Designing a minibinder for the strands of a DUF306 domain

How does a small protein hold on to a surface made mostly of beta strands? The site considered here, on a DUF306 domain-containing protein from Nocardiaceae, mixed exposed backbone with hydrophobic side chains and long, charged arginines. A binder had to cover the greasy parts without leaving polar groups stranded.

The target sequence was: MPVRPVWGRSSVADARRALLALACGVSVLASGCTDSYGEFPADKNYTSVDADGSYTPVSGTTIRLEFADDRISAEAGCNRLFGTVDTSLGTLTVDSLGATRMGCPAELMEQDRWLSEFLSSKPKWSREDDTMTLDNGRDRIVFTES

The starting minibinder, 67 residues long, was: SDVNYIDGEKVEPAVKVLKDRGILPFFNSNLSEEEKIKAVKSVSDELGIDFSDEEKSLIVMYLESLN

The predicted pose of the binder on its target:
């Protein structure tokens, strides 16, 4: 019998689902099921190269993110934001966010406020090569490793 | 989301002293949390600046982010 007869209904779709489930289930620790979620690089820096969404960054500025161990720091042209981060399950979960409060032009201070809200919104992350993307459903920021 | 701010003008003198003394390269790798707080307190006492416990904790977090 060259094919298993037990998967008669939607058998092609069932076979494809079964193969994906087996690959994910069998190699959960080794396969890419958690690669983009659980292996966010702990010691990488990122600089923004594109931004789409409801907020438009101030012209001539970039967003820089720095990750070290379980710490994140961020700058977008004025103050430094700093806190702890958990990158599990494909999101950035930022906790205990602190910031410097130095005087800057009003639009840069508003960008700091937006950035703190963006990072605190549990954005989804994805990574391909040296590109990393954060997306919270309202704003999407693309970064390159720097 | 609530952000915990440090007053840059109040804390900058203490941060500058710690930077100028070369403490930051050892800060994350070799100091406990208590030792980090003590370093901030020592500099604040030297400068005559009074930091609350919350301010000291935030200053430590800021210094950790610089490394």
């Amino acid at each position: 019998m060259p094919v298993r007869p037990v998967w008669g209904r939607s058998s092609v779709a069932d076979a494809r689902r079964a193969l994906l489930a087996l690959a994910c289930g069998v190699s959960v620790l080794a396969s890419g099921c958690t690669d983009s979620y659980g292996e966010f690089p702990a010691d990488k820096n990122y600089t923004s190269v594109d931004a789409d969404g409801s907020y438009t960054p101030v012209s001539g500025t970039t967003i820089r993110l720095e990750f070290a161990d379980d710490r994140i720091s961020a700058e977008a042209g004025c103050n430094r934001l700093f806190g702890t981060v958990d990158t599990s399950l494909g999101t950035l979960t930022v906790d205990s966010l602190g910031a410097t409060r130095m005087g800057c032009p009003a639009e840069l201070m508003e960008q700091d406020r937006w950035l703190s809200e963006f990072l605190s919104s549990k954005p989804k992350w994805s990574r391909e090569d040296d590109t990393m993307t954060l997306d919270n459903g309202r704003d999407r920021i693309v970064f390159t490793e720097s | 989301s609530d952000v915990n701010y440090i007053d840059g003008e109040k804390v900058e003198p203490a941060v500058k002293v710690l930077k100028d003394r070369g403490i930051l390269p050892f800060f994350n790798s070799n100091l406990s949390e208590e030792e980090k707080i003590k370093a901030v307190k020592s500099v604040s006492d030297e400068l005559g600046i009074d930091f609350s416990d919350e301010e000291k904790s935030l200053i430590v977090m800021y210094l950790e982010s610089l490394n």

Every structure here was computed, and each change in binding reflects how a prediction model rated that variant's interface, with nothing measured.

At the start, the binder's first strand paired with the target's backbone at Leu97, Ala99 and Arg101, while its third helix lay against the target's Arg80 and Phe82. Mutations were always in the binder, and each design was built on, and compared with, the best design so far.

The first design changed Val3 to Thr, Ile6 to Ala and Asn28 to Gly. Val3 had rested on the target's Leu97, Gly98 and Ala99. Ile6, in the pairing strand, had covered target Phe82 and Thr100, and Asn28 had grazed target Arg71. The design came out far behind in the prediction, with no reliable placement on the target. Losing hydrophobic surface along the strand was a plausible cause.

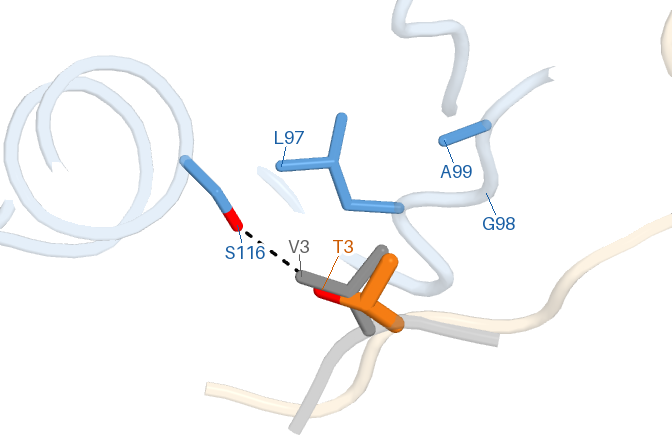
Val3 to Thr near target Leu97, Gly98 and Ala99, with the old side chain gray, the new one orange and the target's residues blue. Dashes in these pictures mark polar contacts in a single prediction; the text counts only contacts that most of the models share.

Next came Tyr5 to Ile and Glu12 to Trp. The strand's Tyr5 had lain on target Ala99 and Arg101, while Glu12, in the first helix, had no lasting contact. The pair was expected to hurt badly, and the complex became uncertain. A flat ring may have suited the arginine better than a branched side chain.

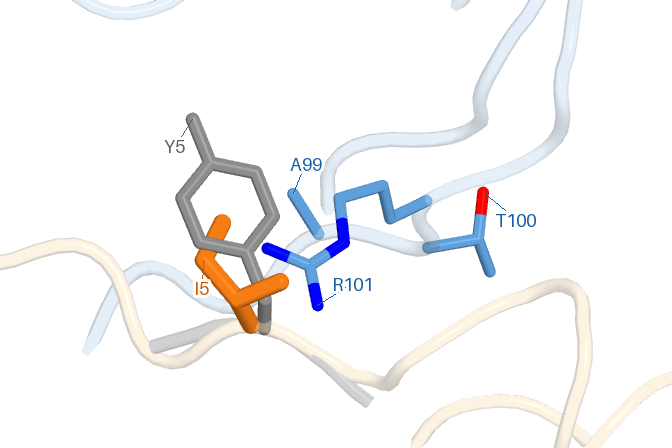
Tyr5 to Ile beside target Ala99, Thr100 and Arg101.

Asn4 to Lys was then combined with Asn67 to Gln. Asn4 had formed backbone hydrogen bonds with target Leu97 and Ala99, and the terminal Asn67 had been free. This was expected to be a stronger binder and became the best design so far. Lys4 kept the same bonds and Gln67 found no steady partner, so the contacts left the gain unexplained.

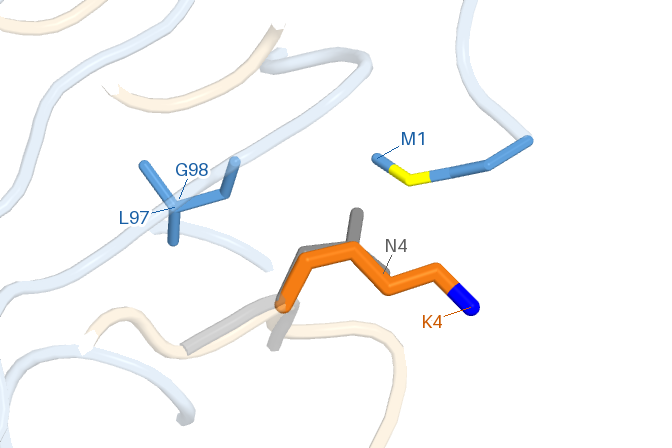
Asn4 to Lys near target Met1, Leu97 and Gly98.

The following design carried Asn28 to Asp, in the loop brushing target Arg71, and Leu66 to Trp, where the third helix leaned on target Arg80. It fell far behind in the prediction and had no convincing pose. The bulky indole may not have fitted where leucine had.

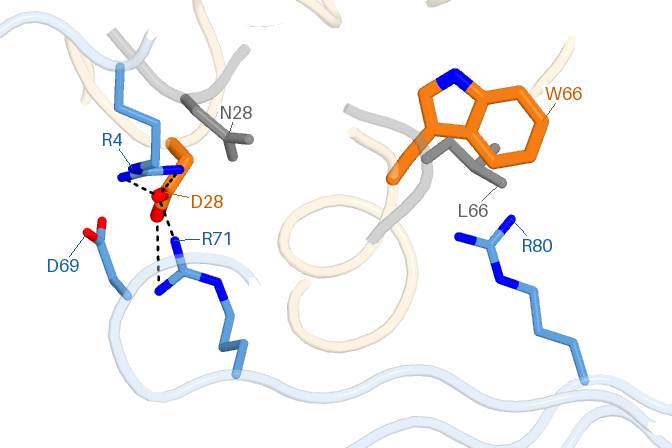
Asn28 to Asp and Leu66 to Trp, with target Arg4, Asp69, Arg71 and Arg80.

Lys36 to Glu, away from the interface in the second helix, came with Met61 to Ile, whose methionine had touched target Phe82 and Ser96. A much weaker binder was expected, with no dependable docking. Perhaps the stiffer isoleucine could not follow methionine's path across the ring.

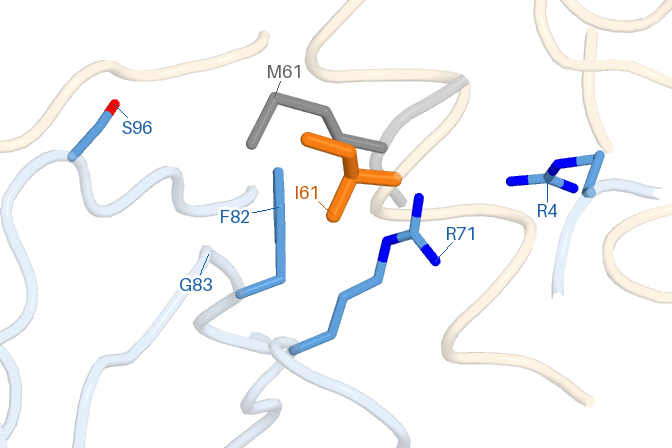
Met61 to Ile near target Phe82, Gly83 and Ser96.

Then came Asp2 to Phe and Ser65 to Tyr. Asp2 had only skimmed target Leu97, whereas Ser65, in the third helix, had hydrogen bonded to target Arg80. These mutations were expected to hurt severely, and the model could not place the binder confidently. A large ring probably disrupted the serine's close polar fit.

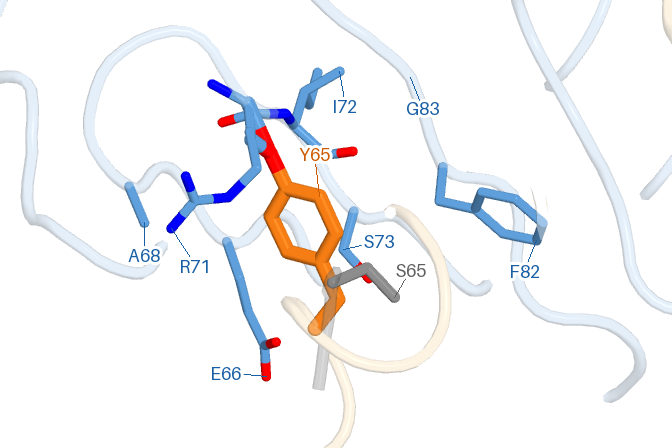
Ser65 to Tyr among target Arg71, Ile72, Ser73 and Phe82.

Another design changed Asn28 to Tyr, at the fringe of target Arg71, and Glu54 to Gln, a third-helix position without target contact. It came out behind in the prediction. Neither new residue engaged the target. The binder's Glu64 gained a salt bridge to Arg71, but its Ser65 lost a hydrogen bond to Arg80, apparently a poor trade.

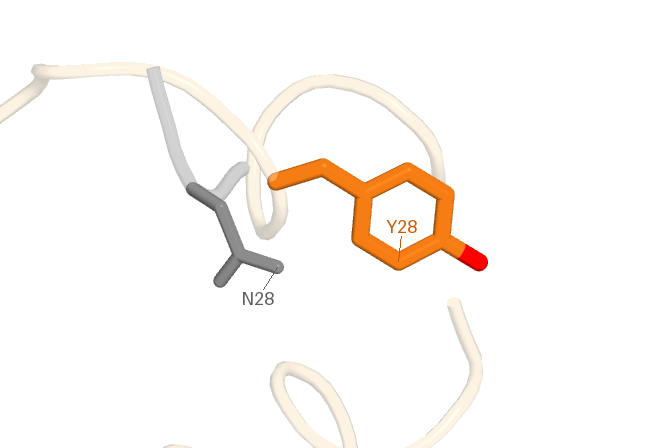
Asn28 to Tyr, with the old binder laid onto the new pose and no target residue close enough to draw.

Tyr5 to Asp replaced the ring lying on target Ala99 and Arg101, while Glu64 to Ala trimmed a helix residue that barely reached target Arg71. The result was expected to bind more weakly. Ala64 remained marginal, and Asp5 touched Arg101 but lost Ala99. As with isoleucine earlier, the smaller residue may have covered too little.

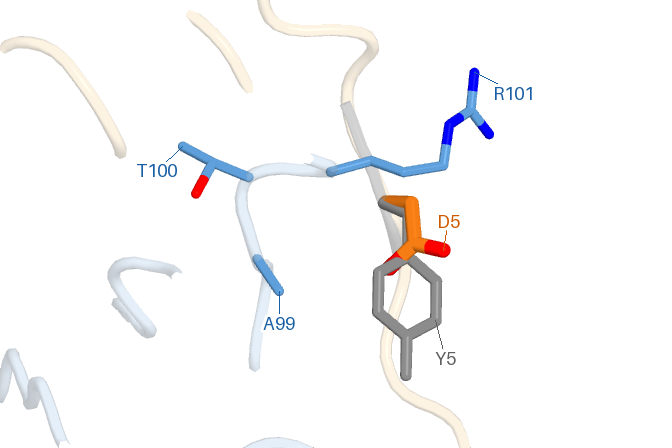
Tyr5 to Asp beside target Ala99, Thr100 and Arg101.

The next design brought Gly8 to Asp, Glu9 to Tyr and Glu64 to Ser. In the best design so far, Gly8, in the first helix, had only brushed target Arg101 and Met102. Glu9 had no steady contact, and Glu64 had grazed target Arg71. This one came out far ahead in the prediction, and all three mutations were carried forward. Asp8 made a backbone hydrogen bond with Arg101 and packed against Met102, Ser64 made a backbone hydrogen bond to Arg71, and Tyr9 stayed free. The binder's Asp7 also gained a salt bridge to Arg101, though its Ile6 left target Thr100. Firmer anchoring of both arginines was the likely reason, with no single mutation isolated.

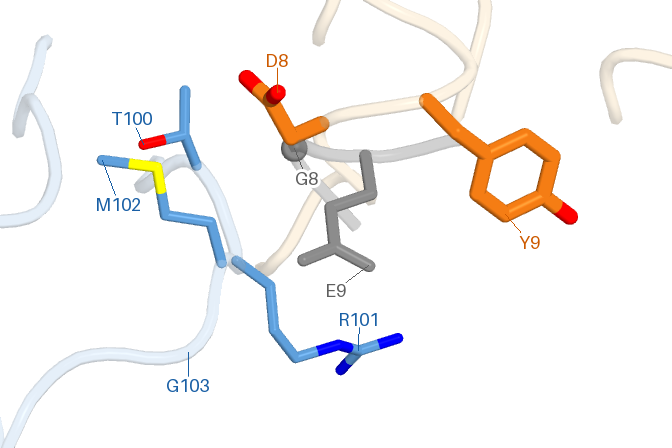
Gly8 to Asp and Glu9 to Tyr near target Thr100, Arg101 and Met102.

Asp7 to Glu lengthened the acid bridging to target Arg101, alongside Glu12 to Lys and Glu34 to Ser, both off the interface. The combination was expected to hurt greatly, and no trustworthy pose emerged. Altered bridge geometry or the loss of negative charge could have been responsible.

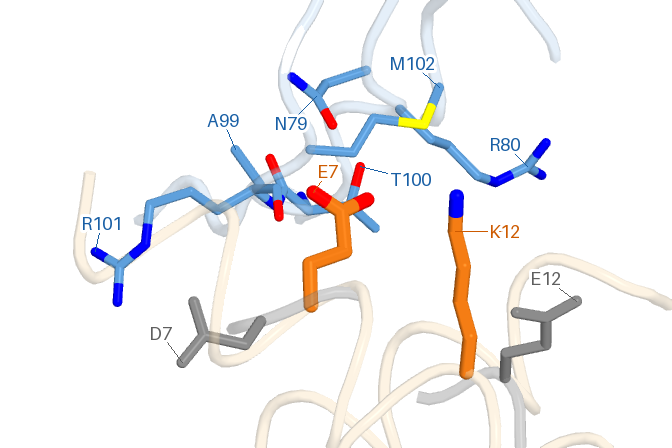
Asp7 to Glu and Glu12 to Lys, laid onto the earlier design's pose near target Arg80, Arg101 and Met102.

Asp7 to Gly and Ser65 to Thr then altered the partners of target Arg101 and Arg80, respectively. This design landed far behind in the prediction, its placement unresolved. Glycine could form no salt bridge, and threonine's extra methyl may have crowded the serine's niche.

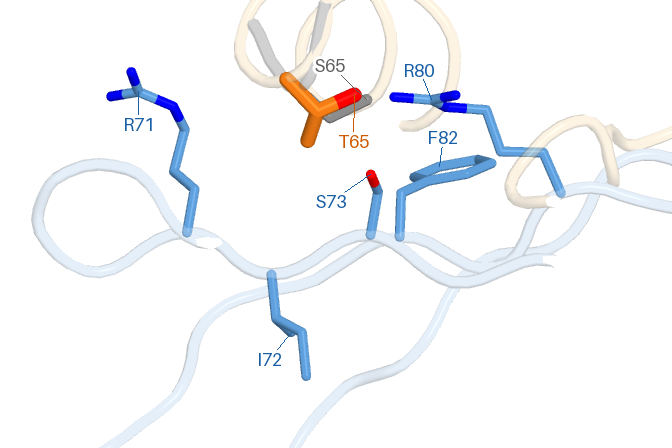
Ser65 to Thr, laid onto the earlier design's pose near target Arg71, Ser73, Arg80 and Phe82.

After that came Lys4 to Trp, Ser65 to Asn and Gln67 to Lys. Lys4 had paired with target Leu97 and Ala99, Ser65 had bonded to target Arg80, and Gln67 had by now settled against target Ala68. A weaker binder was expected. Trp4 preserved the backbone pairing, but Lys67 lost its contact. Asn65 packed on target Arg71 and Phe82 and bonded to the backbone of target Ile72, which seemingly did not make up for leaving Arg80.

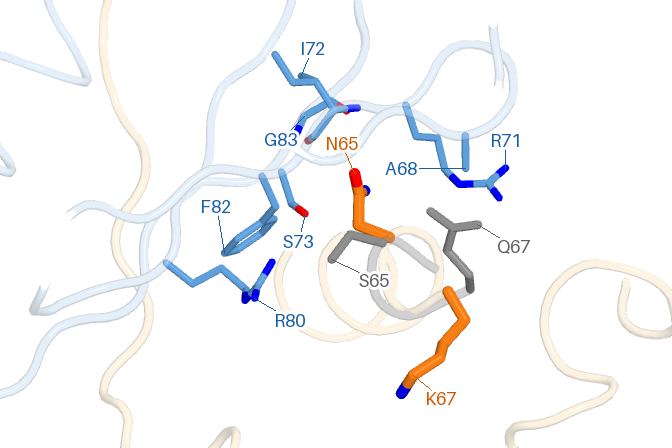
Ser65 to Asn and Gln67 to Lys near target Ala68, Arg71, Ile72, Arg80 and Phe82.

Ile59 to Thr and Ser64 to Lys both fell in the third helix. Ile59 had no regular target contact, and Ser64 had a backbone hydrogen bond to target Arg71. The pair was expected to help, and it became the best design so far. Thr59 stayed off the interface, while Lys64 kept the bond and also packed against Arg71. Despite their like charges, the long hydrocarbon stems may have offered each other useful surface.

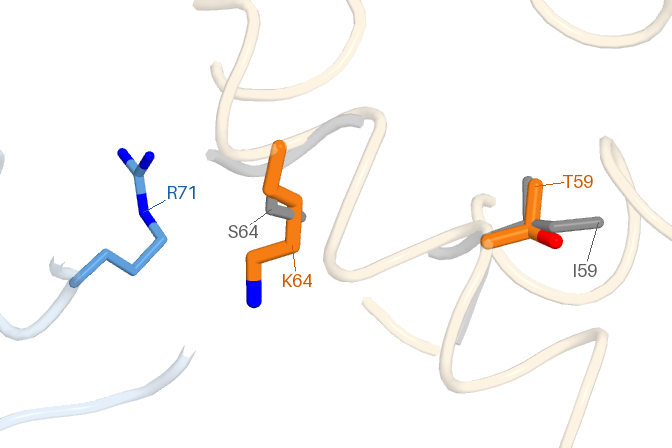
Ser64 to Lys and Ile59 to Thr, with target Arg71.

Asp7 to Glu and Ser65 to Tyr were now tried together, again changing the partners of target Arg101 and Arg80. The prediction put this design far behind. Glu7 kept the salt bridge, but Tyr65 moved to target Glu66 and Ser73, and the binder's Leu66 also lost Arg80. That release of Arg80 seemed the likelier cause.

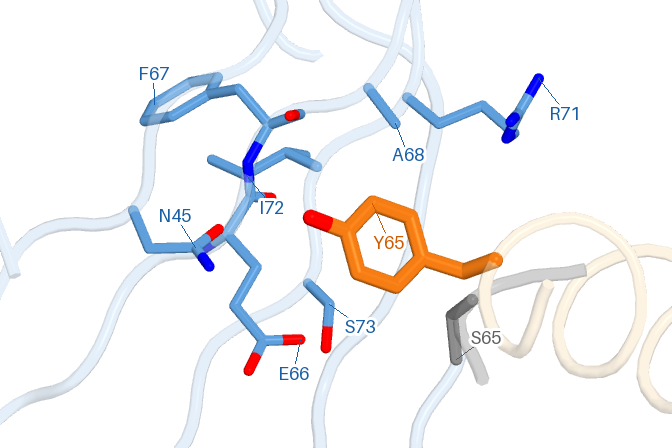
Ser65 to Tyr near target Glu66, Arg71 and Ser73.

Ile6 to Val shortened a residue paired with the backbone of target Ala99 and Arg101, and Ser65 to Glu put an acid in place of the hydroxyl that had faced target Arg80. This was expected to be a much weaker binder. Val6 held the pairing, while Glu65 touched target Ser73 and formed a salt bridge with target Arg71. Both it and the binder's Leu66 were out of contact with Arg80, suggesting that one arginine could not stand in for the other.

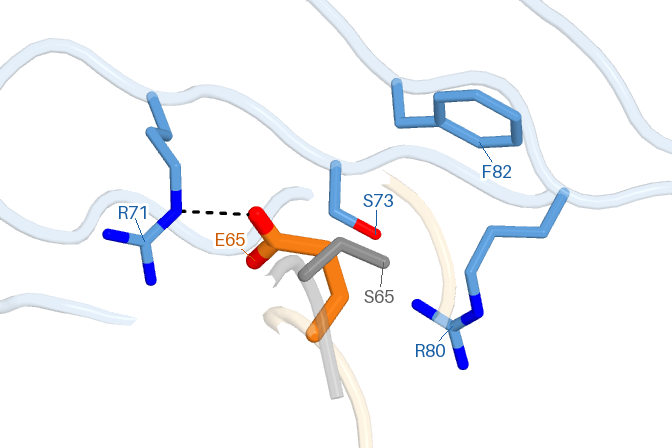
Ser65 to Glu among target Arg71, Ser73, Arg80 and Phe82.

Met61 to Leu and Tyr62 to Phe were conservative mutations in the third helix. Both old residues had packed on target Phe82, and Tyr62 also on target Arg80 and Thr100. They were expected to hurt considerably. The new residues touched the same partners, so the contacts gave no explanation, though methionine's flexibility or tyrosine's hydroxyl might have mattered.

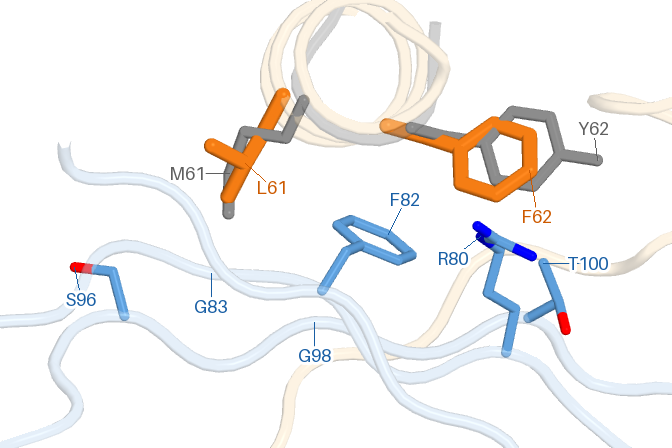
Met61 to Leu and Tyr62 to Phe near target Arg80, Phe82 and Thr100.

Tyr5 to Arg, Ile6 to Thr and Ser65 to Phe altered the strand residues lying along target Ala99 and Arg101, together with the serine bonded to target Arg80. The design came out far behind in the prediction, without a credible pose. Disturbing strand and helix at once may have left too little to hold it.

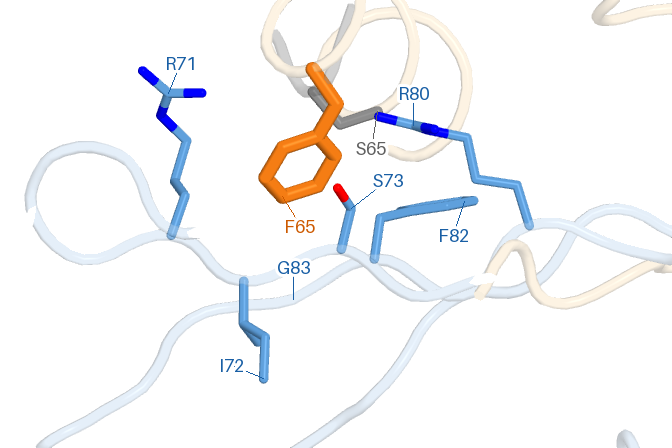
Ser65 to Phe, laid onto the earlier design's pose near target Arg71, Ser73, Arg80 and Phe82.

The best design overall carried Asn4 to Lys, Gly8 to Asp, Glu9 to Tyr, Ile59 to Thr, Glu64 to Lys and Asn67 to Gln. It came out far ahead of the start in the prediction, with a confidently modelled interface.

Its sequence was: SDVKYIDDYKVEPAVKVLKDRGILPFFNSNLSEEEKIKAVKSVSDELGIDFSDEEKSLTVMYLKSLQ

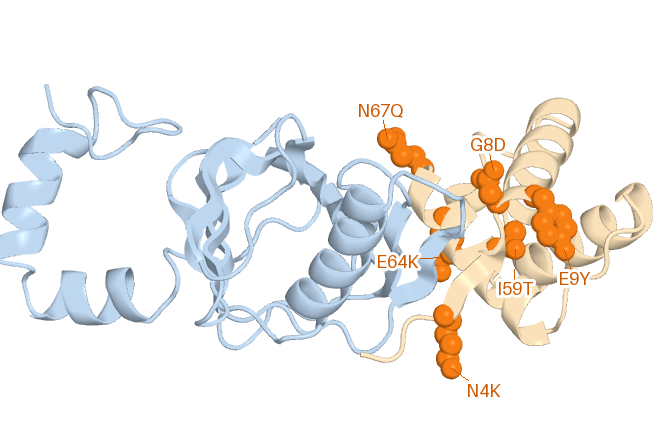
The whole final complex, with the target pale blue, the binder pale orange and the side chains that differ from the start as orange spheres.

So what did this target want? Because mutations came in groups, the preferences remained inferences. The predictions favored a binder strand paired with the backbone of target Leu97, Ala99 and Arg101, with hydrophobic Val3 and Ile6 and an aromatic Tyr5. Position 4 held its pairing with quite different side chains. At the strand's end, they favored acidic Asp7 bridging to target Arg101, and Asp8 resting on target Met102.

In the binder's third helix, the predictions favored Met61 and Tyr62 over target Phe82, a long Lys64 along target Arg71, and the small, polar Ser65 with Leu66 at target Arg80. They disfavored designs that gave up the ring at position 5, shrank Ile6, replaced Asp7, or made even conservative swaps at 61 and 62. Most consistently, they disfavored designs with anything larger than serine at 65, even when it found new contacts away from Arg80.